Student: The target is a bacterial DUF2249 domain-containing protein, or possibly one domain of it: MELDVREIPPRERHPRIFALFDALKPGEGFVLVNDHDPKPLYYQFQAERPGQVDWTYLEEGPSVWRVRIGKR

The starting binder is a nanobody of 119 residues: QVQLVETGGGLVQPGGSLRLSCAASGFSLGDGFAGWARQVPGKGLEWVSRIYSDGDIWYQDSVKGRFTISRDNAKSTVYLQMNSLKPEDTAVYYCAKLIREGGILELLWGQGTQVTVSS

Folding the sequences together gives this model.
Amino acid sequence: MELDVREIPPRERHPRIFALFDALKPGEGFVLVNDHDPKPLYYQFQAERPGQVDWTYLEEGPSVWRVRIGKR
Amino acid sequence: QVQLVETGGGLVQPGGSLRLSCAASGFSLGDGFAGWARQVPGKGLEWVSRIYSDGDIWYQDSVKGRFTISRDNAKSTVYLQMNSLKPEDTAVYYCAKLIREGGILELLWGQGTQVTVSS
């Protein structure tokens, strides 16, 4: 299941991604589709949801980035 | 055209009650979850309650015992009964619904309804 944020203004992306993540049950996840490396999001998850996040790059650009974000 | 429309907000005294409604049009409530989030002045968006398709219900600690989420699938409507309201419950309340179609996720949001708890 994919959450594609490429049509969302950049300033709105992180709040929407966190809203979805927080609503997931343990063992659930999604594939984030972004137009650039979402590394800043990874650091924000590590800081704000420590120990809760599985992060796996599936596609690493240059124009499309896919990351599986799972909830432990 | 899919959309969510919230109603039921307003001004109420502390200790009072309000019932929010969120009518879904253009789709059924289906799988995933529906819920309520609020934008508290000076803070970010926070989940208040969620109701999942399997019947599970989640409440934020600050509203447990005071708020009740429910849904009526025949009317495609989600409700939030808010009792024993406090000034800190003052916020814009948004309805949200997770839509899952063809491998694509979308978290749909309503326009929001203002709840003000003040003397």
């Amino acid at each position: 299941m994919e959450l594609d944020v490429r049509e969302i203004p950049p300033r709105e992306r992180h709040p929407r991604i966190f809203a979805l993540f927080d609503a997931l049950k343990p063992g659930e996840g999604f594939v984030l589709v972004n137009d650039h490396d979402p590394k800043p999001l990874y650091y924000q998850f590590q800081a704000e949801r420590p120990g809760q996040v599985d992060w796996t790059y599936l596609e690493e650009g240059p124009s499309v980035w896919r990351v599986r974000i799972g909830k432990r | 055209q899919v959309q969510l429309v919230e109603t039921g907000g307003g001004l109420v005294q502390p200790g009072g009650s309000l019932r929010l409604s969120c009518a879904a049009s253009g789709f059924s409530l289906g799988d995933g979850f529906a819920g309520w989030a609020r934008q508290v002045p000076g803070k970010g968006l926070e989940w208040v309650s969620r109701i999942y398709s399997d019947g599970d219900i989640w409440y934020q600690d600050s509203v447990k015992g005071r708020f009740t989420i429910s849904r009526d699938n025949a009317k495609s409507t989600v409700y939030l009964q808010m009792n024993s309201l406090k000034p800190e419950d003052t916020a814009v309340y948004y309805c949200a619904k997770l839509i899952r179609e063809g491998g694509i996720l979308e978290l749909l949001w309503g326009q929001g309804t203002q709840v003000t708890v003040s003397s």

Where on the target does it sit?

Tutor: The site combines a helical stretch from Arg16 to Ala23, the following loop with Lys25, the first three residues of the chain, and a strand from Glu28 to Phe30. However plausible, all structures and binding effects here are computed, not measured. Numbering runs sequentially along each chain, without an antibody scheme. Each mutant is made from, and compared with, the best design so far, called the baseline.

Student: The binder's Leu105, in CDR3, lies against target Met1 and Glu2, with a backbone hydrogen bond to Glu2. Is L105I predicted to improve on the starting design?

Tutor: Yes, it is an improvement and becomes the baseline. Ile105 keeps those contacts and adds target Leu3 and Leu20, while binder Leu107 also reaches Leu20. Branching nearer the backbone probably fits this hydrophobic patch better.

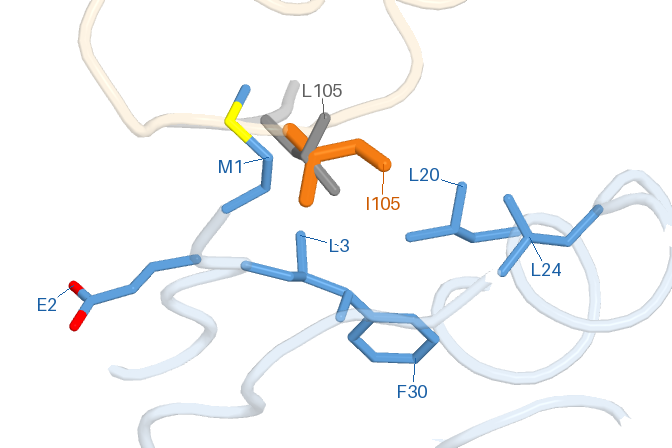
L105I near target Met1, Glu2, Leu3 and Leu20, with the old side chain gray, the new one orange and target residues blue. The close-ups each come from a single predicted structure, whose polar contacts are dashed; some don't hold up in repeat predictions, and the text doesn't count them.

Student: Arg50, in CDR2, hydrogen-bonds to the backbone of target Asp22 and rests against Ala23. Would R50F be preferred over the baseline?

Tutor: No, the baseline is predicted to bind far better. The mutant has no reliable placement on the target. Phenylalanine cannot donate that hydrogen bond, which may be the cause.

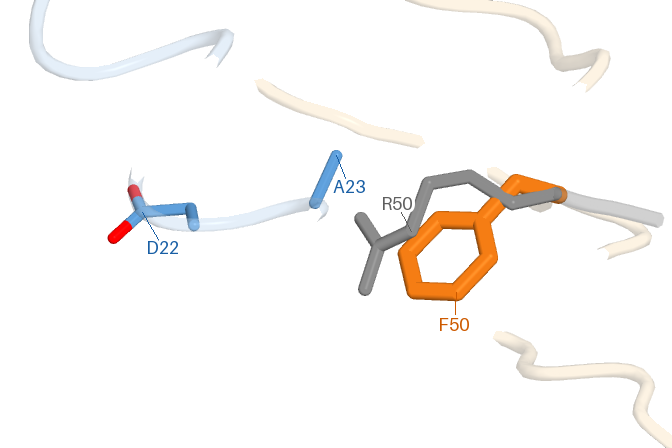
R50F laid onto the baseline pose, beside target Asp22 and Ala23.

Student: Ile104, in CDR3, only grazes target Met1 and Glu2. Is I104N worth pursuing?

Tutor: Not for binding, which is predicted to be about unchanged, so isoleucine stays. Asn104 is just as peripheral. A salt bridge between binder Arg100 and target Glu28 disappears at no evident cost.

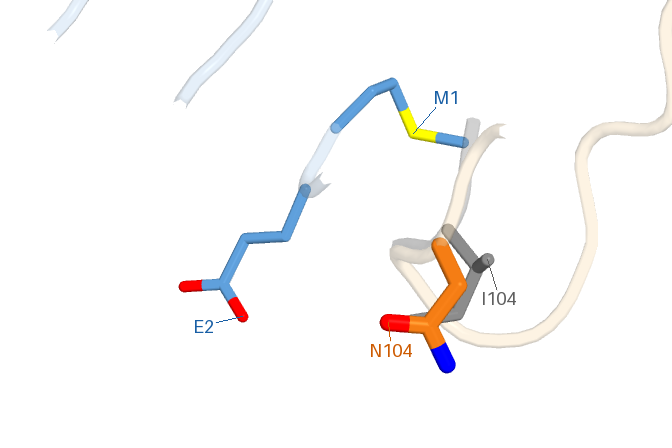
I104N beside target Met1 and Glu2.

Student: Asp56, in CDR2, forms a salt bridge with target Lys25. After D56W, does the binder attach better than before?

Tutor: No, it is expected to attach far less well, and no dependable bound arrangement emerges. The substitution both removes a charge and adds a large ring, so this mutant alone cannot separate the two effects.

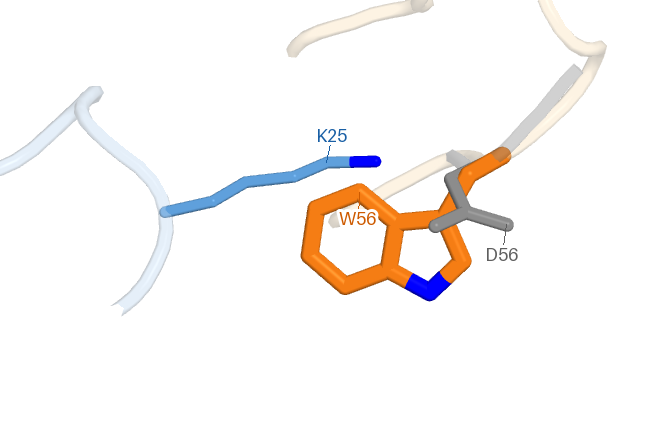
D56W laid onto the baseline pose, beside target Lys25.

Student: Returning to binder Arg50 and its contacts with target Asp22 and Ala23, what affinity change is expected for R50V?

Tutor: A large predicted decrease, with the binder's position left uncertain. Valine is short and nonpolar, so it presumably cannot replace arginine's link to the target backbone.

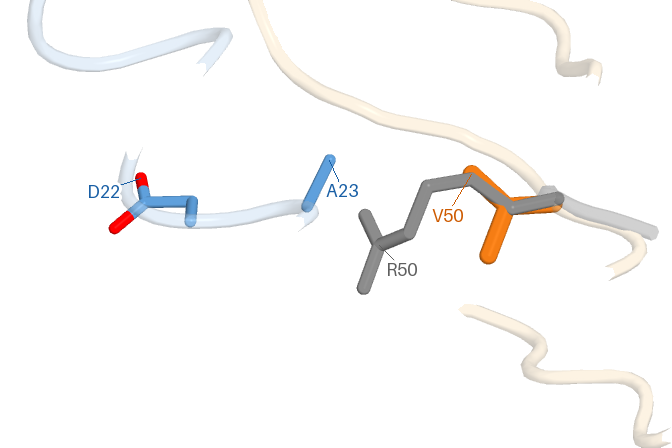
R50V laid onto the baseline pose, beside target Asp22 and Ala23.

Student: Glu106, in CDR3, makes only faint contact with target Leu3. Is E106D predicted to be an improvement?

Tutor: Yes, and it joins L105I in the baseline. Asp106 settles against Leu3 and forms a salt bridge with target Arg16. The charge is the same, so the likely advantage is that the shorter side chain positions its carboxylate better.

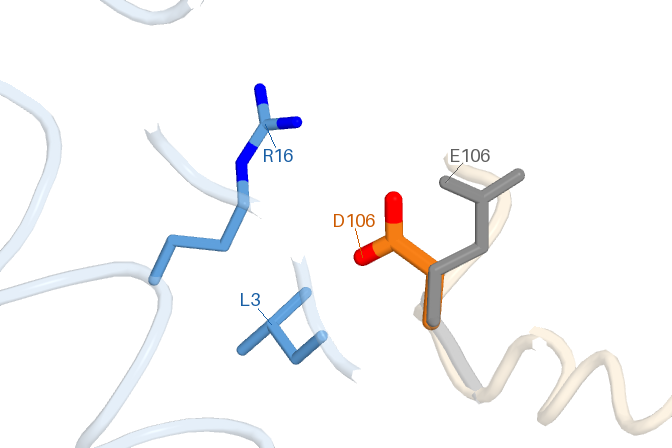
E106D beside target Leu3 and Arg16.

Student: Binder Ile105 touches target Met1, Glu2, Leu3 and Leu20. With Asp106 in place, would the reversal I105L be preferred?

Tutor: No, the baseline binds far better in the predictions. Leucine keeps Met1, Glu2 and the backbone bond, but trades Leu3 and Leu20 for target Phe30. Binder Asp106 also loses its packing against Leu3, and Arg100 its bridge to target Glu28. The shape of residue 105 seems to influence how the surrounding loop sits.

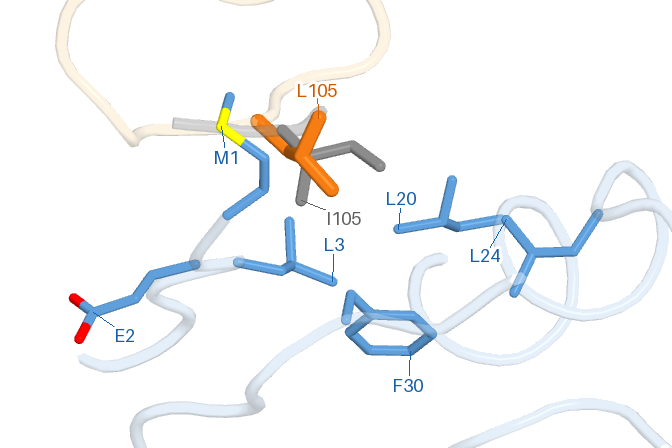
I105L among target Met1, Glu2, Leu3, Leu20 and Phe30.

Student: Binder Asp106 lies against target Leu3 and pairs with Arg16. Is D106S worth pursuing for binding?

Tutor: No, it is predicted to bind far worse. Serine forms no salt bridge and hardly reaches Leu3. Being short and polar is apparently not enough without the negative charge.

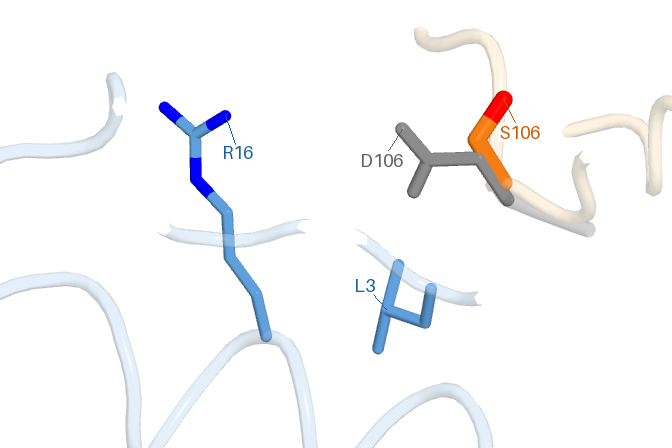
D106S beside target Leu3 and Arg16.

Student: Leu107, in CDR3, rests on Ala19 and Leu20 of the target helix. Does the binder attach better after L107W?

Tutor: No, its modelled attachment is much poorer. There is no trustworthy structure from which to read contacts, but tryptophan may be too large for the space against the helix.

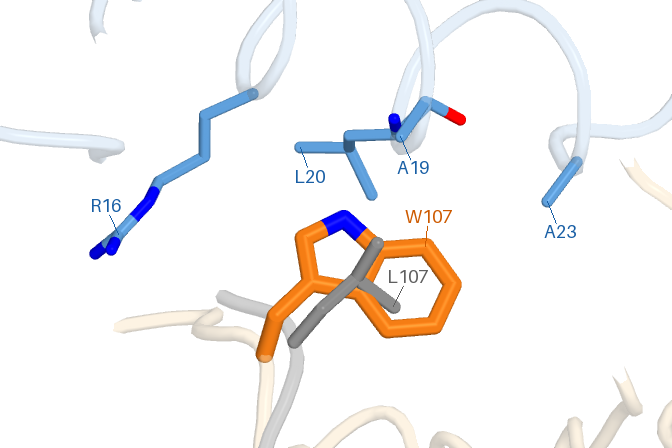
L107W laid onto the baseline pose, near target Arg16, Ala19, Leu20 and Ala23.

Student: Gly103, in CDR3, shares a backbone-to-backbone hydrogen bond with target Glu2. What is the expected affinity change for G103Y?

Tutor: A decrease is predicted. Tyrosine keeps the bond and adds packing against Glu2, but binder Ile105 loses target Leu20, and binder Arg100 loses its bridge to Glu28. Replacing a flexible glycine may shift the loop, costing more than the new contact supplies.

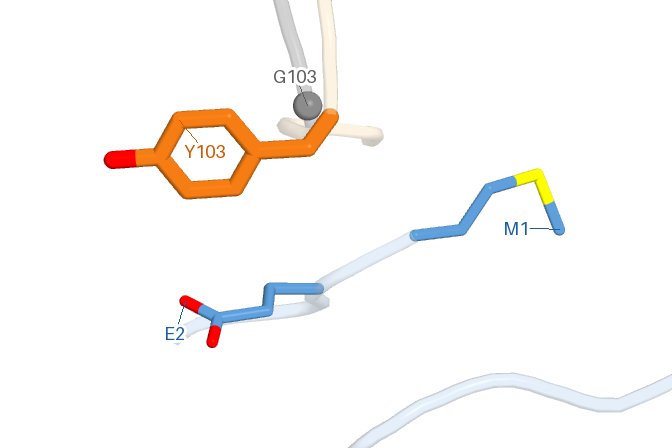
G103Y beside target Met1 and Glu2.

Student: Glu101, also in CDR3, just brushes target Met1. Is E101V predicted to improve on the baseline?

Tutor: No, it is a step backward. Valine has the same marginal contact, while binder Arg50 loses its hydrogen bond to target Asp22. The effect may be indirect, as the local contacts do not explain it.

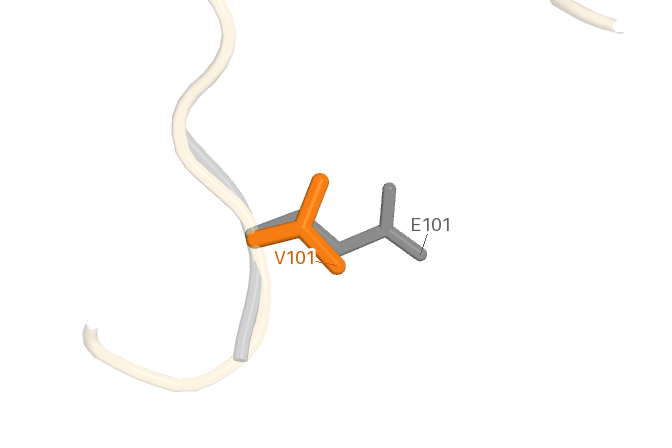
E101V, with no target residue close enough to be drawn.

Student: Would R50W be preferred over the baseline, where binder Arg50 bonds to target Asp22 and touches Ala23?

Tutor: No, computed binding strongly favors the baseline. Trp50 lies against Asp22 without the hydrogen bond. The binder's framework Trp47 loses both its bond to the backbone of target Ala19 and its contact with Ala23, and binder Asp56 loses packing against Lys25. The bulky ring probably unsettles its neighbors along the helix.

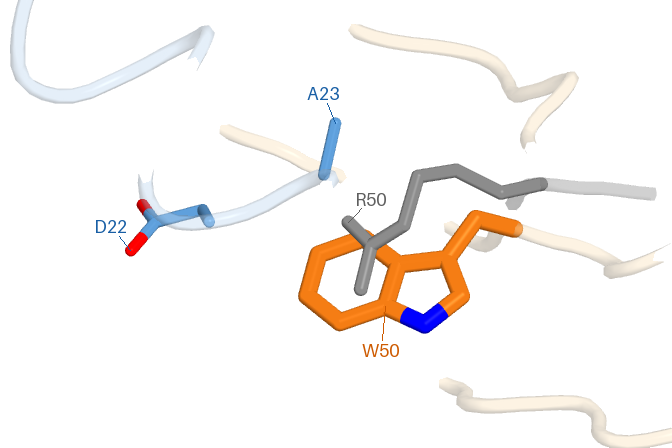
R50W beside target Asp22 and Ala23.

Student: D106I puts a hydrophobic side chain where the binder's aspartate meets target Leu3 and Arg16. Is it worth pursuing?

Tutor: No, it is expected to bind much worse. Ile106 holds no consistent contact with the target, even with Leu3 nearby. As with serine, the missing salt bridge is a likely reason.

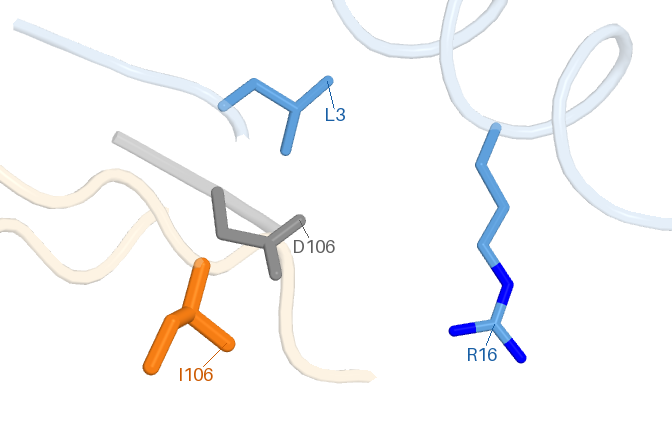
D106I beside target Leu3 and Arg16.

Student: Phe33, in CDR1, sits against target Ala23. After F33M, does the binder attach better than before?

Tutor: Yes, it is predicted to attach better, and F33M enters the baseline. Yet methionine only skims Ala23, binder Trp47 loses its packing against target Ala19, and binder Ile105 no longer rests on Leu3. The contacts do not account for this gain.

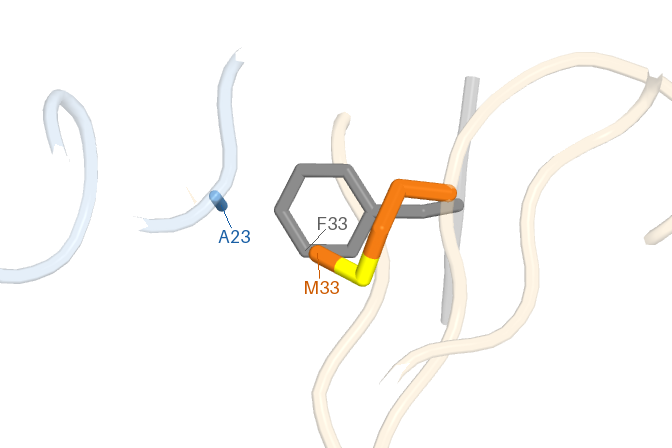
F33M beside target Ala23.

Student: Binder Ile104 still has little contact with target Met1 and Glu2. What affinity change is expected for I104L?

Tutor: None to speak of is predicted, and the baseline stands. Leucine touches the same pair just as lightly. Branching probably matters little where a side chain is so loosely engaged.

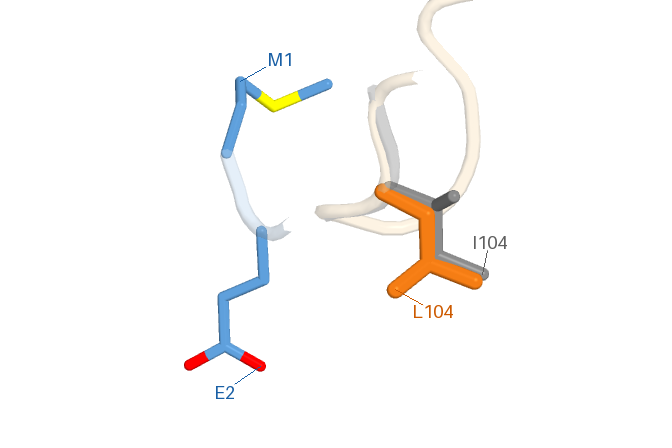
I104L beside target Met1 and Glu2.

Student: At that same lightly touching position, is I104N predicted to be an improvement now that the binder carries Met33 and Asp106?

Tutor: No, it is roughly equal again and is not kept. Asparagine still only grazes target Met1 and Glu2, suggesting that this position accepts polar and nonpolar residues alike.

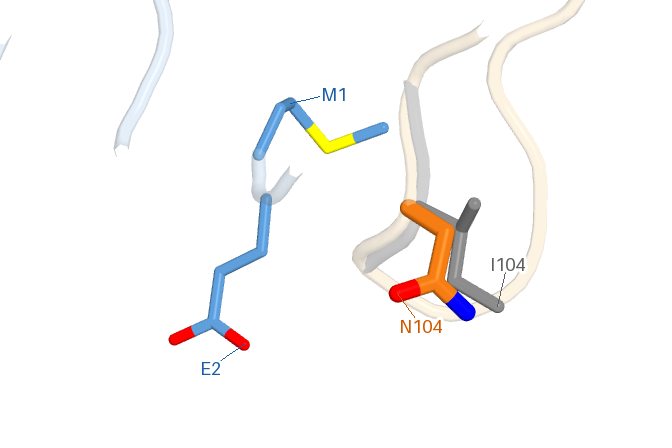
I104N near target Met1 and Glu2.

Student: D56G removes the binder side chain that pairs with target Lys25. Would it be preferred over the baseline?

Tutor: No, neither is predicted to bind better, so Asp56 stays. Glycine makes no lasting target contact. Binder Asp54 also pairs with Lys25 and may suffice. This points to bulk, more than lost charge, as the trouble with D56W, although the baseline has changed in between.

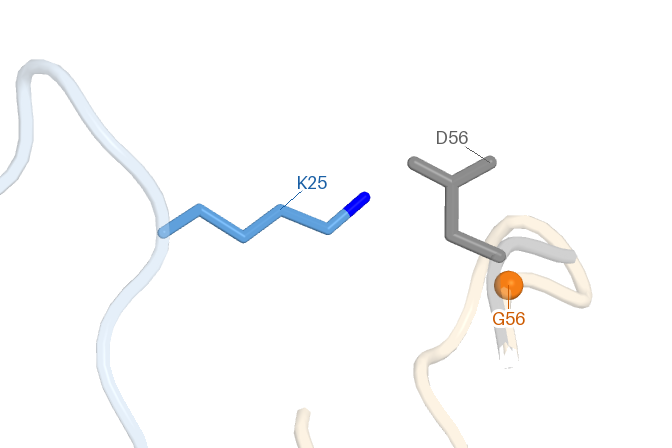
D56G beside target Lys25.

Student: Arg100, in CDR3, lies against target Met1 and bridges to Glu28. Is the charge reversal R100E worth pursuing?

Tutor: Not for binding, which is computed to be about the same, so arginine remains. Glu100 loses the bridge but keeps the Met1 contact. That bridge therefore looks dispensable, and its loss is unlikely to explain I105L or G103Y.

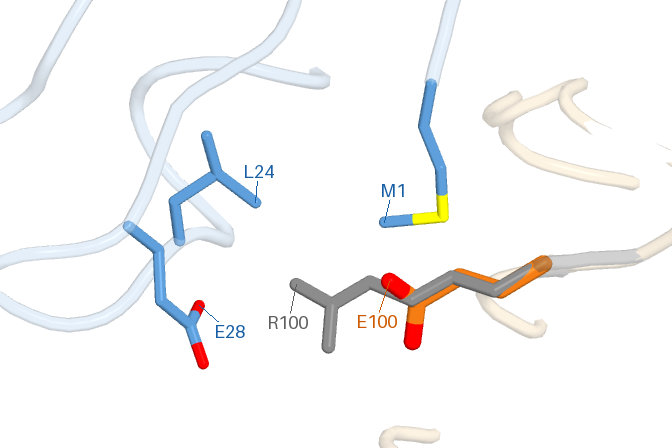
R100E near target Met1, Leu24 and Glu28.

Student: R50K keeps the positive charge where the binder meets target Asp22 and Ala23. Does this mutant attach better?

Tutor: No, it is predicted to attach about as before, and it is not carried forward. Lysine gives up the Ala23 contact but preserves the hydrogen bond to the Asp22 backbone. Phenylalanine, valine and tryptophan all fare far worse, so a long, flexible, positively charged donor appears to be what counts.

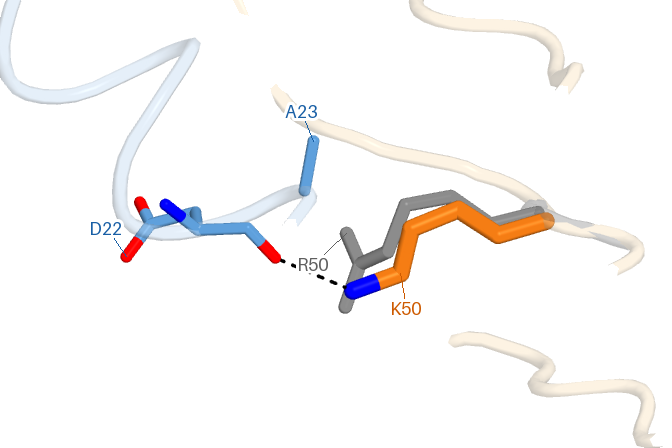
R50K beside target Asp22 and Ala23.

Student: Which design is best overall?

Tutor: The F33M/L105I/E106D mutant, which has a confidently modelled interface and is predicted to bind far better than the start. Its sequence is: QVQLVETGGGLVQPGGSLRLSCAASGFSLGDGMAGWARQVPGKGLEWVSRIYSDGDIWYQDSVKGRFTISRDNAKSTVYLQMNSLKPEDTAVYYCAKLIREGGIIDLLWGQGTQVTVSS

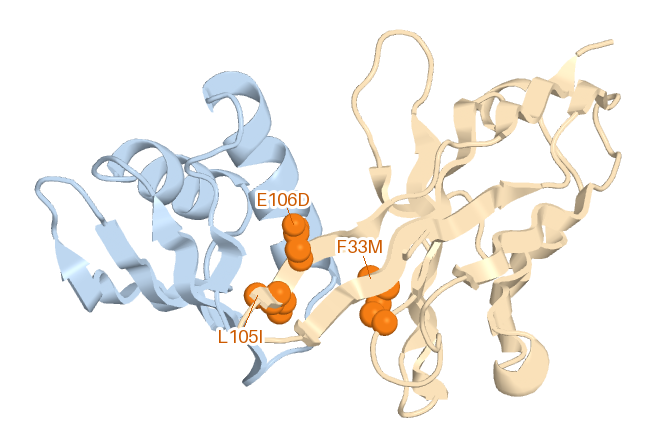
The whole final complex, with the target pale blue, the binder pale orange and the F33M/L105I/E106D side chains as orange spheres.

Student: What does this target want from a binder?

Tutor: In CDR3, the predictions favor glycine at 103 and isoleucine at 105, both bonded through their backbones to target Glu2, with the isoleucine against target Met1, Leu20 and Phe30. They favor aspartate at 106 to pair with target Arg16, and leucine at 107 to cover target Ala19 and Leu20.

Along the helix, binder Trp47, Arg50 and Tyr52 hydrogen-bond to the target backbone at Ala19, Asp22 and Ala23, and binder Asp54 pairs with Lys25 just beyond. Of these four binder positions only 50 is varied, and it suits arginine or lysine. Methionine is favored over phenylalanine at binder position 33, for unclear reasons.

Binder positions 100 and 104 tolerate the substitutions tried, and 56 can do without its charge. The predictions argue against tryptophan at 56 or 107, aromatic or short nonpolar residues at 50, valine at 101, tyrosine at 103, leucine at 105, and giving up the short acidic side chain at 106.